# Mutating a minibinder against a viral clamp loader subunit

The target was a viral clamp loader subunit.

Target sequence: MTLFDWLKELTGKKRDWGSFTDKEKESFNPYMVNRFISMHQPFAELANYVQTIPYTEKEKYYRVYCGLLPKQNVWLKYIKSSMKQPNKKLLETIASLYEISTAQAVDWVNILDKKYIKEALLQQGLQKDEIKELFK

Starting binder sequence: DEDEEKDEEKDDDKEDDKILKILEKVHEPIVKKFEKKIDESGPDDLDELIEEMKKVRDEMFDEADKLGGDDDEVIKLFIRYLVRVLKRVLKIII

Co-folded model of the target and the binder:
């Protein structure tokens, strides 16, 4: 599961932690989830307190955020005004590579530090010059 | 794209009254109900703590929508009360 899959889970189905496979649980990254929430007002203050849970406590992070985060339609309603328009080529590239909508790609770009996005694009096979143009 | 400043009324007394109404009628009762349930339920059941937190969250966001849910100050205040709930949960699970 990707970070975006986990964020959809936390604002949607909120399945029991025990229902995930060991591979899926390993893919849950509390640091990246917390960083996403911390970048989206008004929910940033929640992340400040959730981060007192050690990042190794994946189940606790998952279950606490399941309790805190509203459904996706409510979530998107309240973070909408803080979004900026990212580079359209960047959004289209992310949407194509990860087979998601452009709206979902906007959320992903707003969540992650540029460093993490650039590394992910490198792993997908883009060259450094191509990545530079997407972030110019 | 130039954002023209609308003649939004900058009246601190009106915002203070709106915030006080939310505090007195919505946030304090919701948060106190949660705190009472946590005190009654005991600290050891994370599943029950999370379920009570979900109820409080939904109640707060439902009331935010009724009170002008696109108002940034209203939702910031609801988030601060959800933080009070989170702090209680964190004291138990850490």
């Amino acid at each position: 599961m990707t970070l975006f899959d986990w964020l959809k889970e936390l604002t949607g189905k909120k399945r029991d932690w025990g229902s995930f496979t060991d591979k899926e649980k390993e893919s849950f990254n509390p640091y990246m989830v917390n960083r996403f929430i911390s970048m989206h007002q008004p929910f940033a203050e929640l992340a400040n307190y959730v981060q007192t849970i050690p990042y190794t406590e994946k189940e606790k992070y998952y279950r606490v955020y399941c309790g805190l985060l509203p459904k996706q339609n409510v979530w998107l309603k309240y973070i909408k005004s803080s979004m900026k328009q990212p580079n359209k080529k960047l959004l289209e590239t992310i949407a194509s590579l990860y087979e998601i909508s452009t709206a979902q790609a906007v959320d992903w770009v707003n969540i992650l530090d540029k460093k993490y996005i650039k590394e992910a694009l490198l792993q997908q096979g883009l060259q450094k010059d191509e990545i530079k143009e997407l972030f110019k | 794209d130039e954002d023209e400043e609308k003649d939004e009324e900058k009246d601190d007394d009106k915002e203070d009254d709106k915030i006080l109404k939310i505090l007195e009628k919505v946030h304090e009762p919701i948060v106190k109900k949660f705190e009472k349930k946590i005190d009654e339920s005991g600290p050891d059941d994370l599943d029950e703590l999370i379920e009570e937190m979900k109820k409080v969250r939904d109640e707060m966001f439902d009331e935010a929508d009724k009170l002008g849910g696109d108002d940034d100050e209203v939702i910031k205040l609801f988030i601060r009360y959800l933080v009070r709930v989170l702090k209680r949960v964190l004291k138990i699970i850490i």

All structures and effects on binding below are estimates from computer modelling, and none was measured.

## Trial 1: Leu82→Val

Leu82, in the binder's third helix, rested against the target's Leu46 and Leu68. With valine there, the binder was predicted to bind far more loosely than the starting design, and no reliable bound arrangement emerged. The shorter side chain probably could not reach this hydrophobic pair.

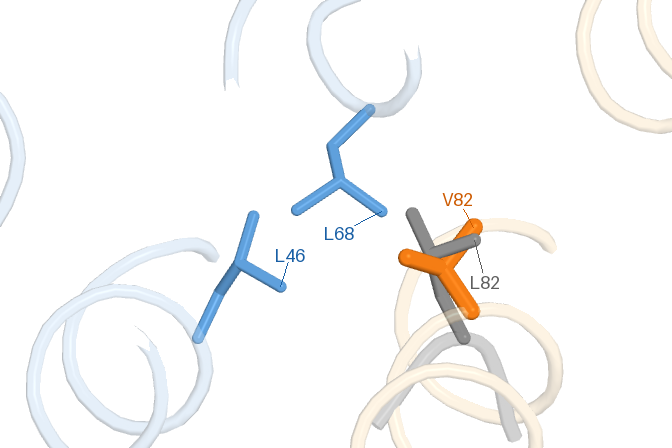
Leu82→Val beside target Leu46 and Leu68, with the old side chain gray, the new one orange and target residues blue. Only one of the repeated predictions is pictured each time, with dashes for its possible hydrogen bonds; the text follows the consensus of the predictions, so the two can differ.

## Trial 2: Leu90→Phe

Farther along that helix, Leu90 touched the target's Tyr49 and Ile53. Under Leu90→Phe, predicted affinity fell steeply. The model could not place the binder with confidence. Phenylalanine is also hydrophobic, so its broad, rigid shape was the likelier problem.

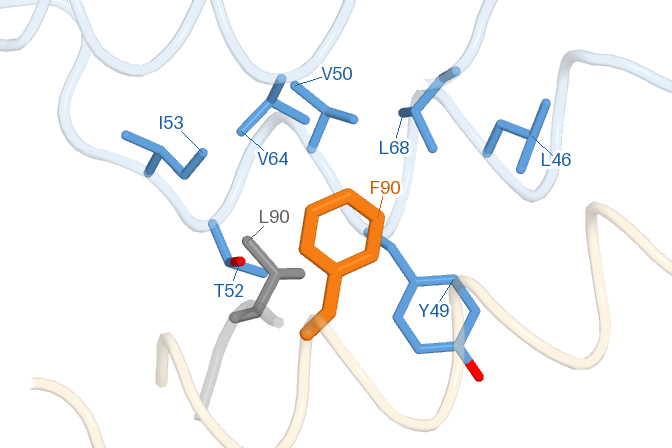
Leu90→Phe among target residues including Tyr49, Ile53 and Val64.

## Trial 3: Asp47→Glu and Leu86→Phe

The binder's Asp47 formed a salt bridge with target Arg63, while its Leu86 nestled among target Leu46, Tyr49, Val50 and Leu68. In this variant, modelled recognition of the target was much poorer, with no dependable complex. The ring may have crowded an enclosed site, though the longer acid could also have contributed.

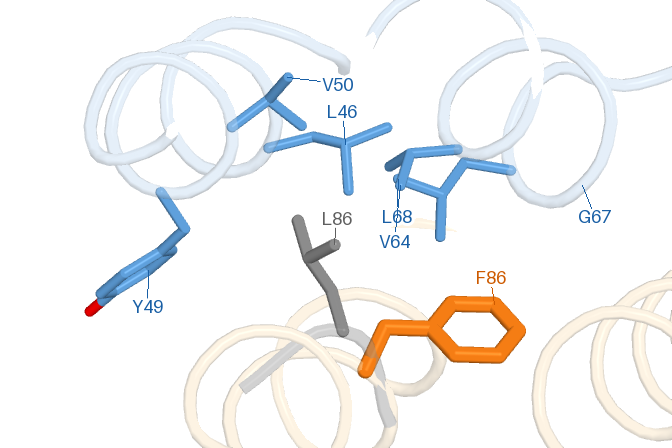
Leu86→Phe with target residues including Leu46, Tyr49, Val50 and Leu68.

## Trial 4: Ile50→Gln

Ile50, in the binder's second helix, lay against target Arg63 and Val64. Glutamine was evaluated here, and the computed verdict was favorable, making this the best design so far.

Gln50 hydrogen-bonded to target Arg63 and touched Cys66 in place of Val64. An amide can accept a hydrogen bond from arginine, which plausibly suited this partly polar spot.

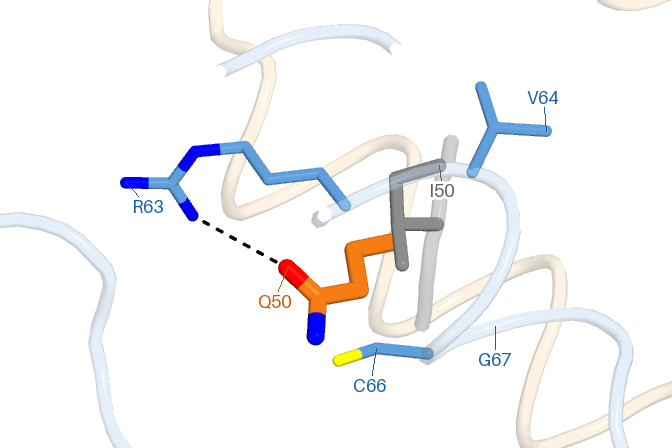
Ile50→Gln near target Arg63, Val64, Cys66 and Gly67.

## Trial 5: Met53→Gln

The binder's Met53 covered target Val64, Gly67 and Leu68. The prediction put Met53→Gln far behind the best design so far, and its placement on the target was uncertain. Burying a polar amide against this nonpolar patch probably meant shedding water without gaining hydrogen bonds in return.

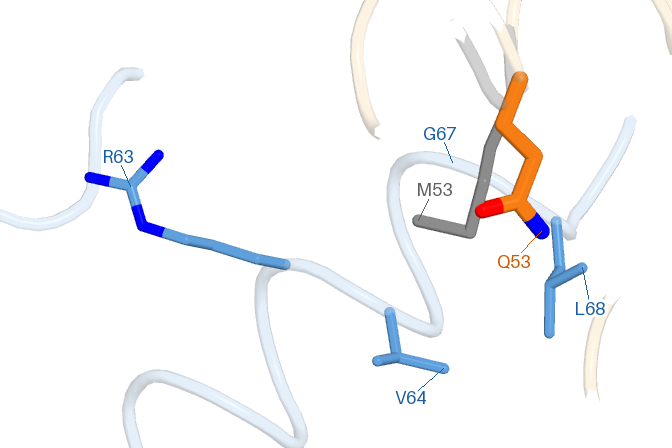
Met53→Gln, laid onto the earlier design's pose, with target Arg63, Val64, Gly67 and Leu68.

## Trial 6: Asp71→Thr

Asp71, in the loop before the binder's third helix, had no consistent contact with the target. The model's reading of Asp71→Thr was a probable gain in affinity, and the mutation was kept. Thr71 only grazed target Ser81, too little to explain the gain.

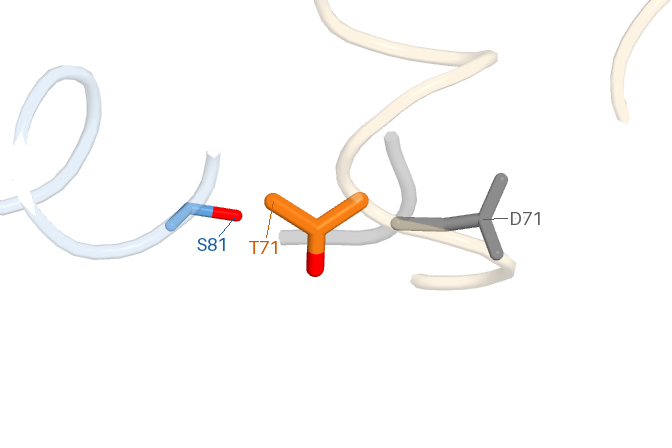
Asp71→Thr near target Ser81, with the old binder laid onto the new pose.

## Trial 7: Leu46→Ile

The binder's own Leu46, in its second helix, by now leaned on target Glu59, Lys60 and Arg63. With isoleucine, it was predicted to bind much more loosely.

Ile46 merely brushed target Arg63, and the binder's Gln50 and Met53 lost touch with target Cys66 and Val64, respectively. Isoleucine branches closer to the backbone, which may have kept it from the carbon stems of the charged residues in this setting.

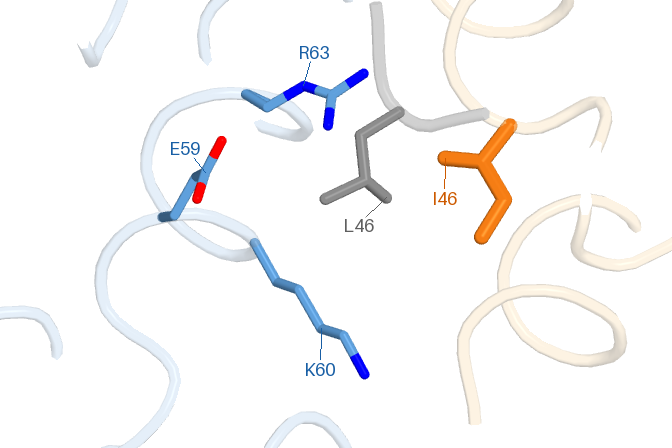
Leu46→Ile facing target Glu59, Lys60 and Arg63.

## Trial 8: Lys54→Ser, Asp70→Tyr and Ile79→Ala

The binder's Lys54 and loop residue Asp70 only skimmed target Gly67 and Lys114, respectively. Its Ile79, in the third helix, sat against target Pro42, Phe43 and Leu46. Under these mutations, predicted affinity went up, and all three were carried forward.

Tyr70 lay across target Val74, Lys77 and Tyr78. Ala79 kept target Pro42 and Phe43, while Ser54 stayed at the margin. The new aromatic surface may have helped, or the smaller residues may have allowed a closer approach, but the trial could not separate these effects.

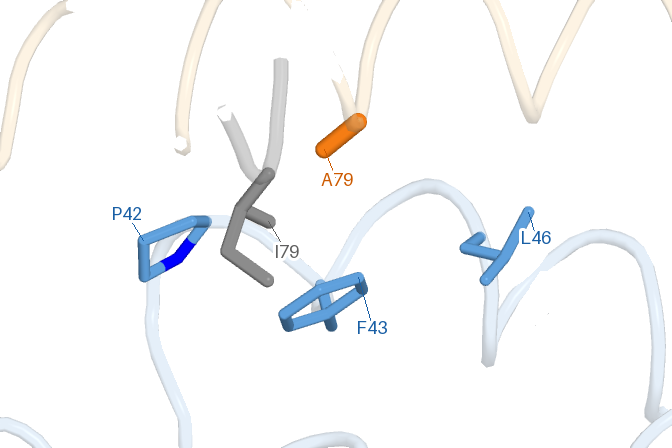
Ile79→Ala beside target Pro42, Phe43 and Leu46.

## Trial 9: Leu90→Gln

The binder's Leu90 still met target Tyr49 and Ile53. In the glutamine variant, predicted recognition was far poorer, and the model settled on no convincing complex. Taken with the phenylalanine result, this suggested that the site needed both nonpolar chemistry and a particular shape.

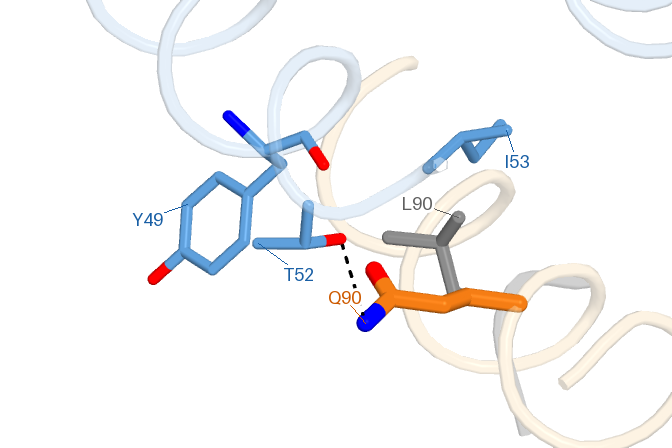
Leu90→Gln next to target Tyr49, Thr52 and Ile53.

## Trial 10: Arg57→His

Arg57, in the binder's second helix, hydrogen-bonded to the backbone of target Cys66, Gly67 and Leu69, despite the nearby positive charge of target Lys14. When histidine was evaluated, the computed call was strongly unfavorable.

His57 instead bonded to the backbone of target Leu68 and touched Leu69 and Pro70. Arginine can donate hydrogen bonds to several carbonyls at a helix end, an arrangement the shorter ring probably could not reproduce.

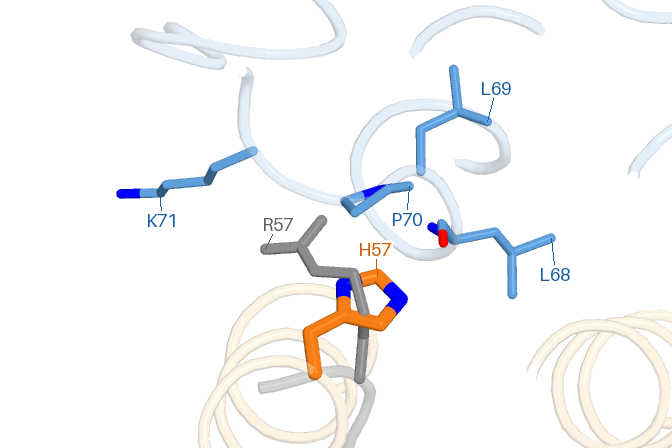
Arg57→His with target Leu68, Leu69, Pro70 and Lys71, the old binder laid onto the new pose.

## Trial 11: Met53→Glu and Leu90→Arg

The binder's Met53 lay over target Val64, Gly67 and Leu68, and its Leu90 against target Tyr49 and Ile53. In the prediction, this pair came out well behind the best design so far, without a trustworthy bound structure. Each mutation put a charge where even neutral glutamine had fared badly, so either could have been responsible.

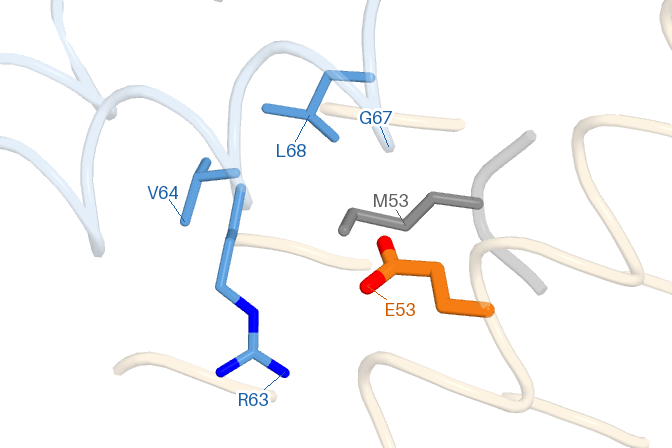
Met53→Glu near target Arg63, Val64, Gly67 and Leu68.

## Trial 12: Leu46→Ile and Gln50→Tyr

The binder's Leu46 touched target Glu59, Lys60 and Arg63, and its Gln50 hydrogen-bonded to that arginine. The modelled result was probably no real difference in affinity, and the pair was not adopted.

Ile46 again made only glancing contact. Tyr50 gave up the hydrogen bond but pressed against target Arg63 and Val64. Since Leu46→Ile alone had been costly, the ring may have compensated, although the binder had also changed elsewhere since then.

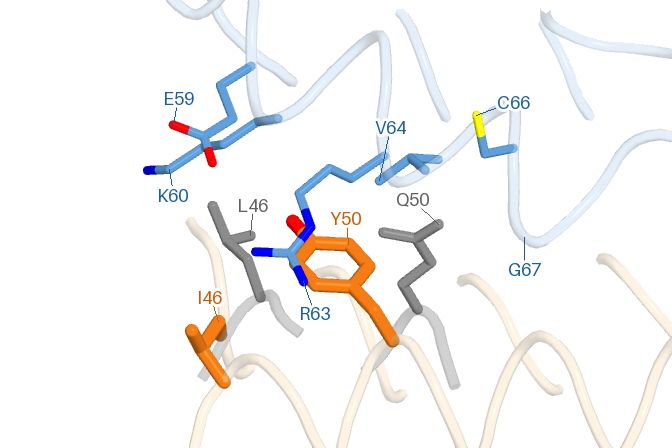
Gln50→Tyr and Leu46→Ile with target residues including Glu59, Lys60, Arg63 and Val64.

## Trial 13: Glu8→Asp and Leu82→Phe

Glu8, in the binder's first helix, had no lasting target contact, and its Leu82 now touched only target Leu68. The double mutant was predicted to bind more tightly and became the best design so far.

Phe82 spanned target Leu46 and Leu68, while Asp8 remained uninvolved. The binder's Ala79 shifted from target Pro42 and Phe43 to Leu46. Fuller coverage of the leucine pair would fit the earlier loss with valine, though Phe82 was never tried alone.

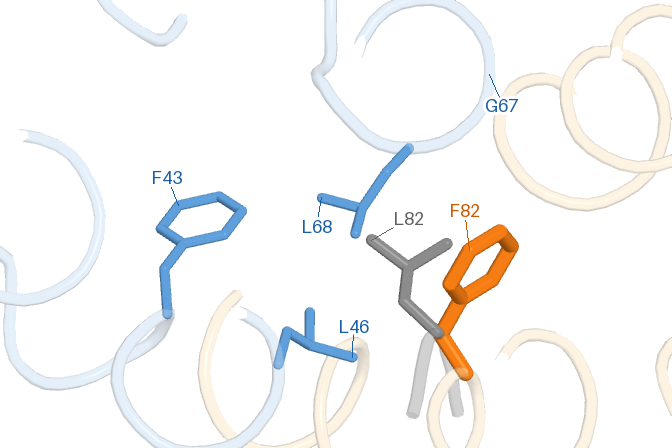
Leu82→Phe among target Phe43, Leu46, Gly67 and Leu68.

## Trial 14: Gln50→Phe, Ser54→Gln and Arg57→Val

On the binder's second helix, Gln50 bonded to target Arg63, Ser54 grazed target Cys66 and Gly67, and Arg57 bonded to the target's backbone. Under these mutations, computed affinity dropped sharply.

Phe50 touched target Arg63 and Val64, Gln54 remained peripheral, and Val57 reached only target Leu68. The binder's Leu46 also lost its contacts. Valine's side chain cannot hydrogen-bond, making the loss of arginine a likely, though unisolated, cause.

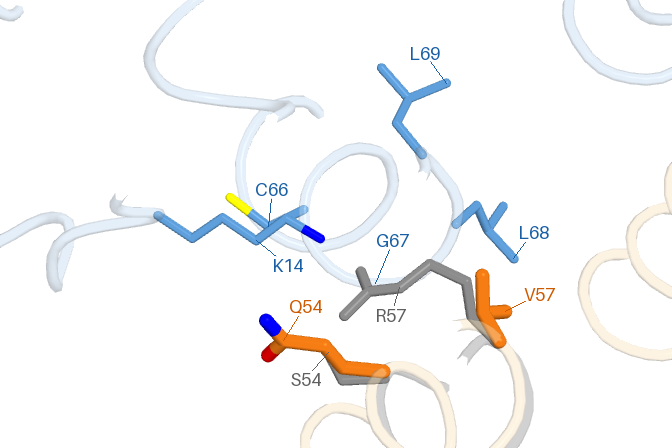
Arg57→Val and Ser54→Gln near target Lys14 and Cys66 to Leu69, with the old binder laid onto the new pose.

## Trial 15: Leu46→Ile and Val83→Ile

The binder's Leu46 rested on target Glu59, Lys60 and Arg63, and Val83, in its third helix, on target Glu45, Leu46 and Tyr49. In this variant, predicted recognition was much poorer.

Ile83 found no new partners, and Ile46 retained only target Arg63. The result resembled that of Leu46→Ile alone, so it said little against Ile83 itself.

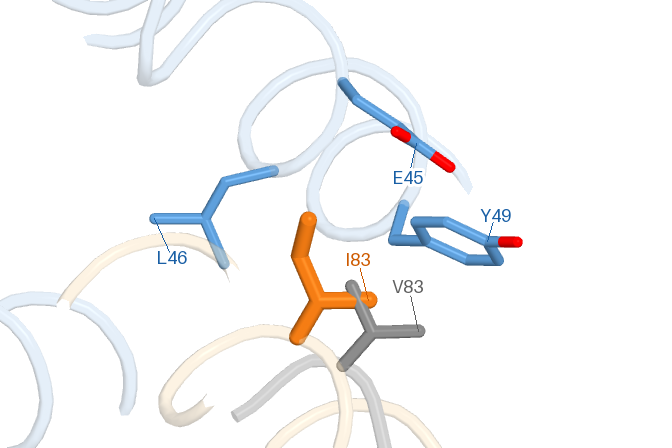
Val83→Ile alongside target Glu45, Leu46 and Tyr49.

## Trial 16: Leu90→Met

The binder's Leu90 remained against target Tyr49 and Ile53. Methionine's computed effect on binding was unfavorable, though less severely so than the earlier replacements here.

Met90 kept target Ile53 and reached Val64 but let go of Tyr49. A flexible, nonpolar chain apparently fitted the site without matching leucine's branched shape.

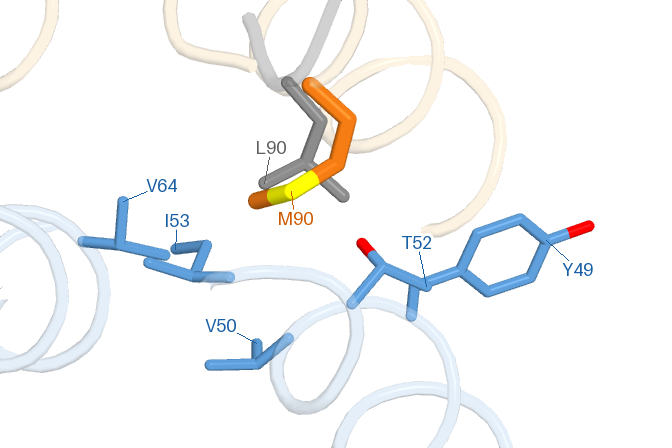
Leu90→Met among target residues including Tyr49, Ile53 and Val64.

## Trial 17: Asp72→Thr, Ile75→Val and Phe82→Trp

In the binder's third helix, Asp72 hydrogen-bonded to target Tyr78, Ile75 touched target Pro42, Phe43 and Tyr78, and Phe82 covered target Leu46 and Leu68. The model placed the triple mutant far behind the best design so far.

Thr72 made no stable contact, and Val75 lost target Phe43. Trp82 kept both leucines and added a hydrogen bond to the backbone of target Leu68. The lost contacts may have outweighed that bond, or tryptophan may have been too bulky.

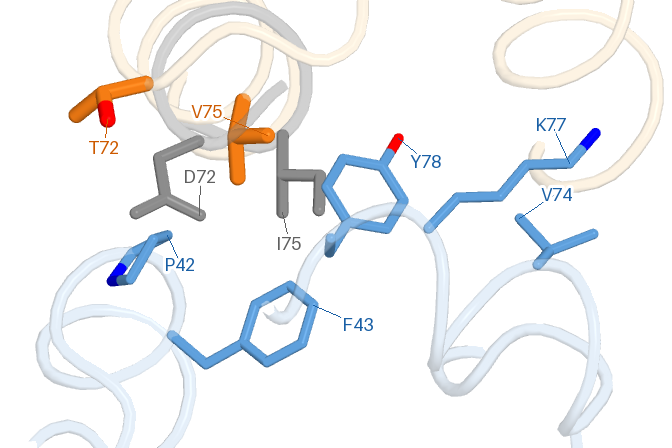
Ile75→Val and Asp72→Thr with target Pro42, Phe43, Val74, Lys77 and Tyr78.

## Trial 18: Arg57→His and Ile75→Val

The binder's Arg57 gripped the backbone of target Cys66, Gly67 and Leu69, while its Ile75 met target Pro42, Phe43 and Tyr78. The prediction read as a probable large loss in affinity, and no credible complex formed. Histidine had already been damaging alone, leaving valine's share unclear.

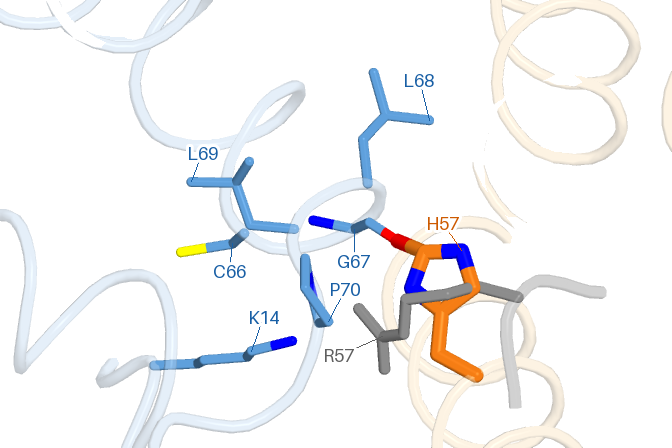
Arg57→His near target Lys14 and Cys66 to Pro70.

## Trial 19: Lys87→Ala

Lys87, in the binder's third helix, lay against target Tyr49 and hydrogen-bonded to it. With alanine, the binder was predicted to bind more loosely.

Ala87 had no persistent target contact. Lysine probably served the tyrosine with both its carbon chain and its amino group, and a methyl group could replace neither.

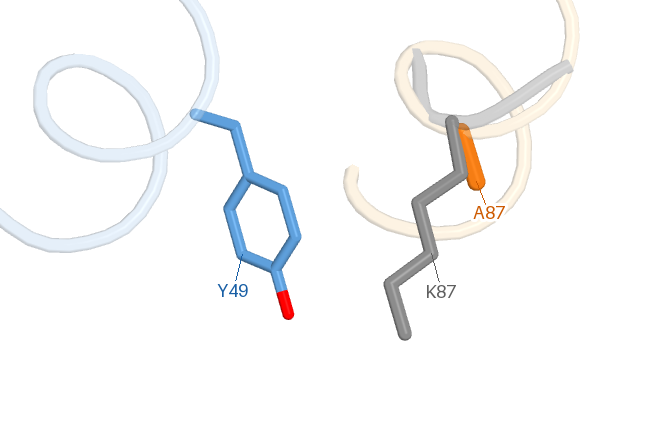
Lys87→Ala beside target Tyr49.

## The best design overall

The design from trial 13 was the best, carrying Glu8→Asp, Ile50→Gln, Lys54→Ser, Asp70→Tyr, Asp71→Thr, Ile79→Ala and Leu82→Phe. It was predicted to bind far better than the starting design, with a confidently modelled interface.

Final binder sequence: DEDEEKDDEKDDDKEDDKILKILEKVHEPIVKKFEKKIDESGPDDLDELQEEMSKVRDEMFDEADKLGGYTDEVIKLFARYFVRVLKRVLKIII

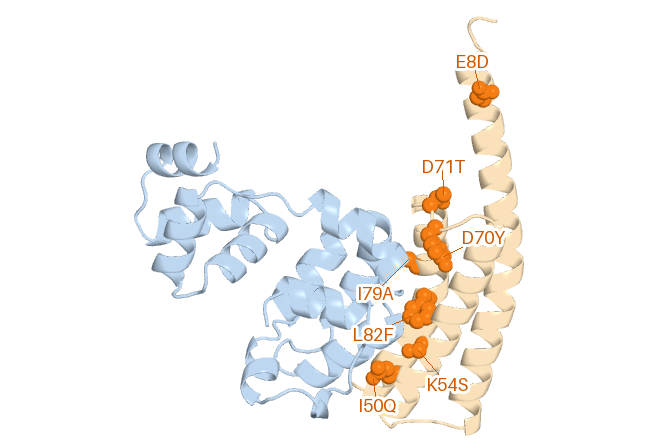
The final complex, with the target pale blue, the binder pale orange and side chains that differ from the start as orange spheres.

## What this target wants from a binder

The predictions favored a closely fitted hydrophobic core from the binder's second and third helices. They preferred methionine at binder position 53 over target Gly67 and Leu68, and leucine at 90 against target Tyr49 and Ile53. Position 82 seemed to need enough bulk to span target Leu46 and Leu68, as phenylalanine did. Leucine at 46 was the safer choice against target Glu59, Lys60 and Arg63. Binder Ile75, Val83 and Leu86 completed the core, although none was varied alone.

Around that core, the predictions favored well-placed hydrogen bonds: binder Arg57 to the target backbone around Gly67, Gln50 to target Arg63, and Lys87 to target Tyr49. Binder Asp47 and Asp72 also bonded to target Arg63 and Tyr78, respectively, but their individual value was untested. Tyr70 and Ala79 were supported only as part of a group, and Thr71 helped for unclear reasons.

The modelled results argued against polar or charged residues at binder positions 53 and 90, a ring at 90, shrinking 82 to valine, and shortening Arg57 or Lys87. Even swaps between similar hydrophobic residues could be costly, so the predictions favored matching shape as closely as chemistry.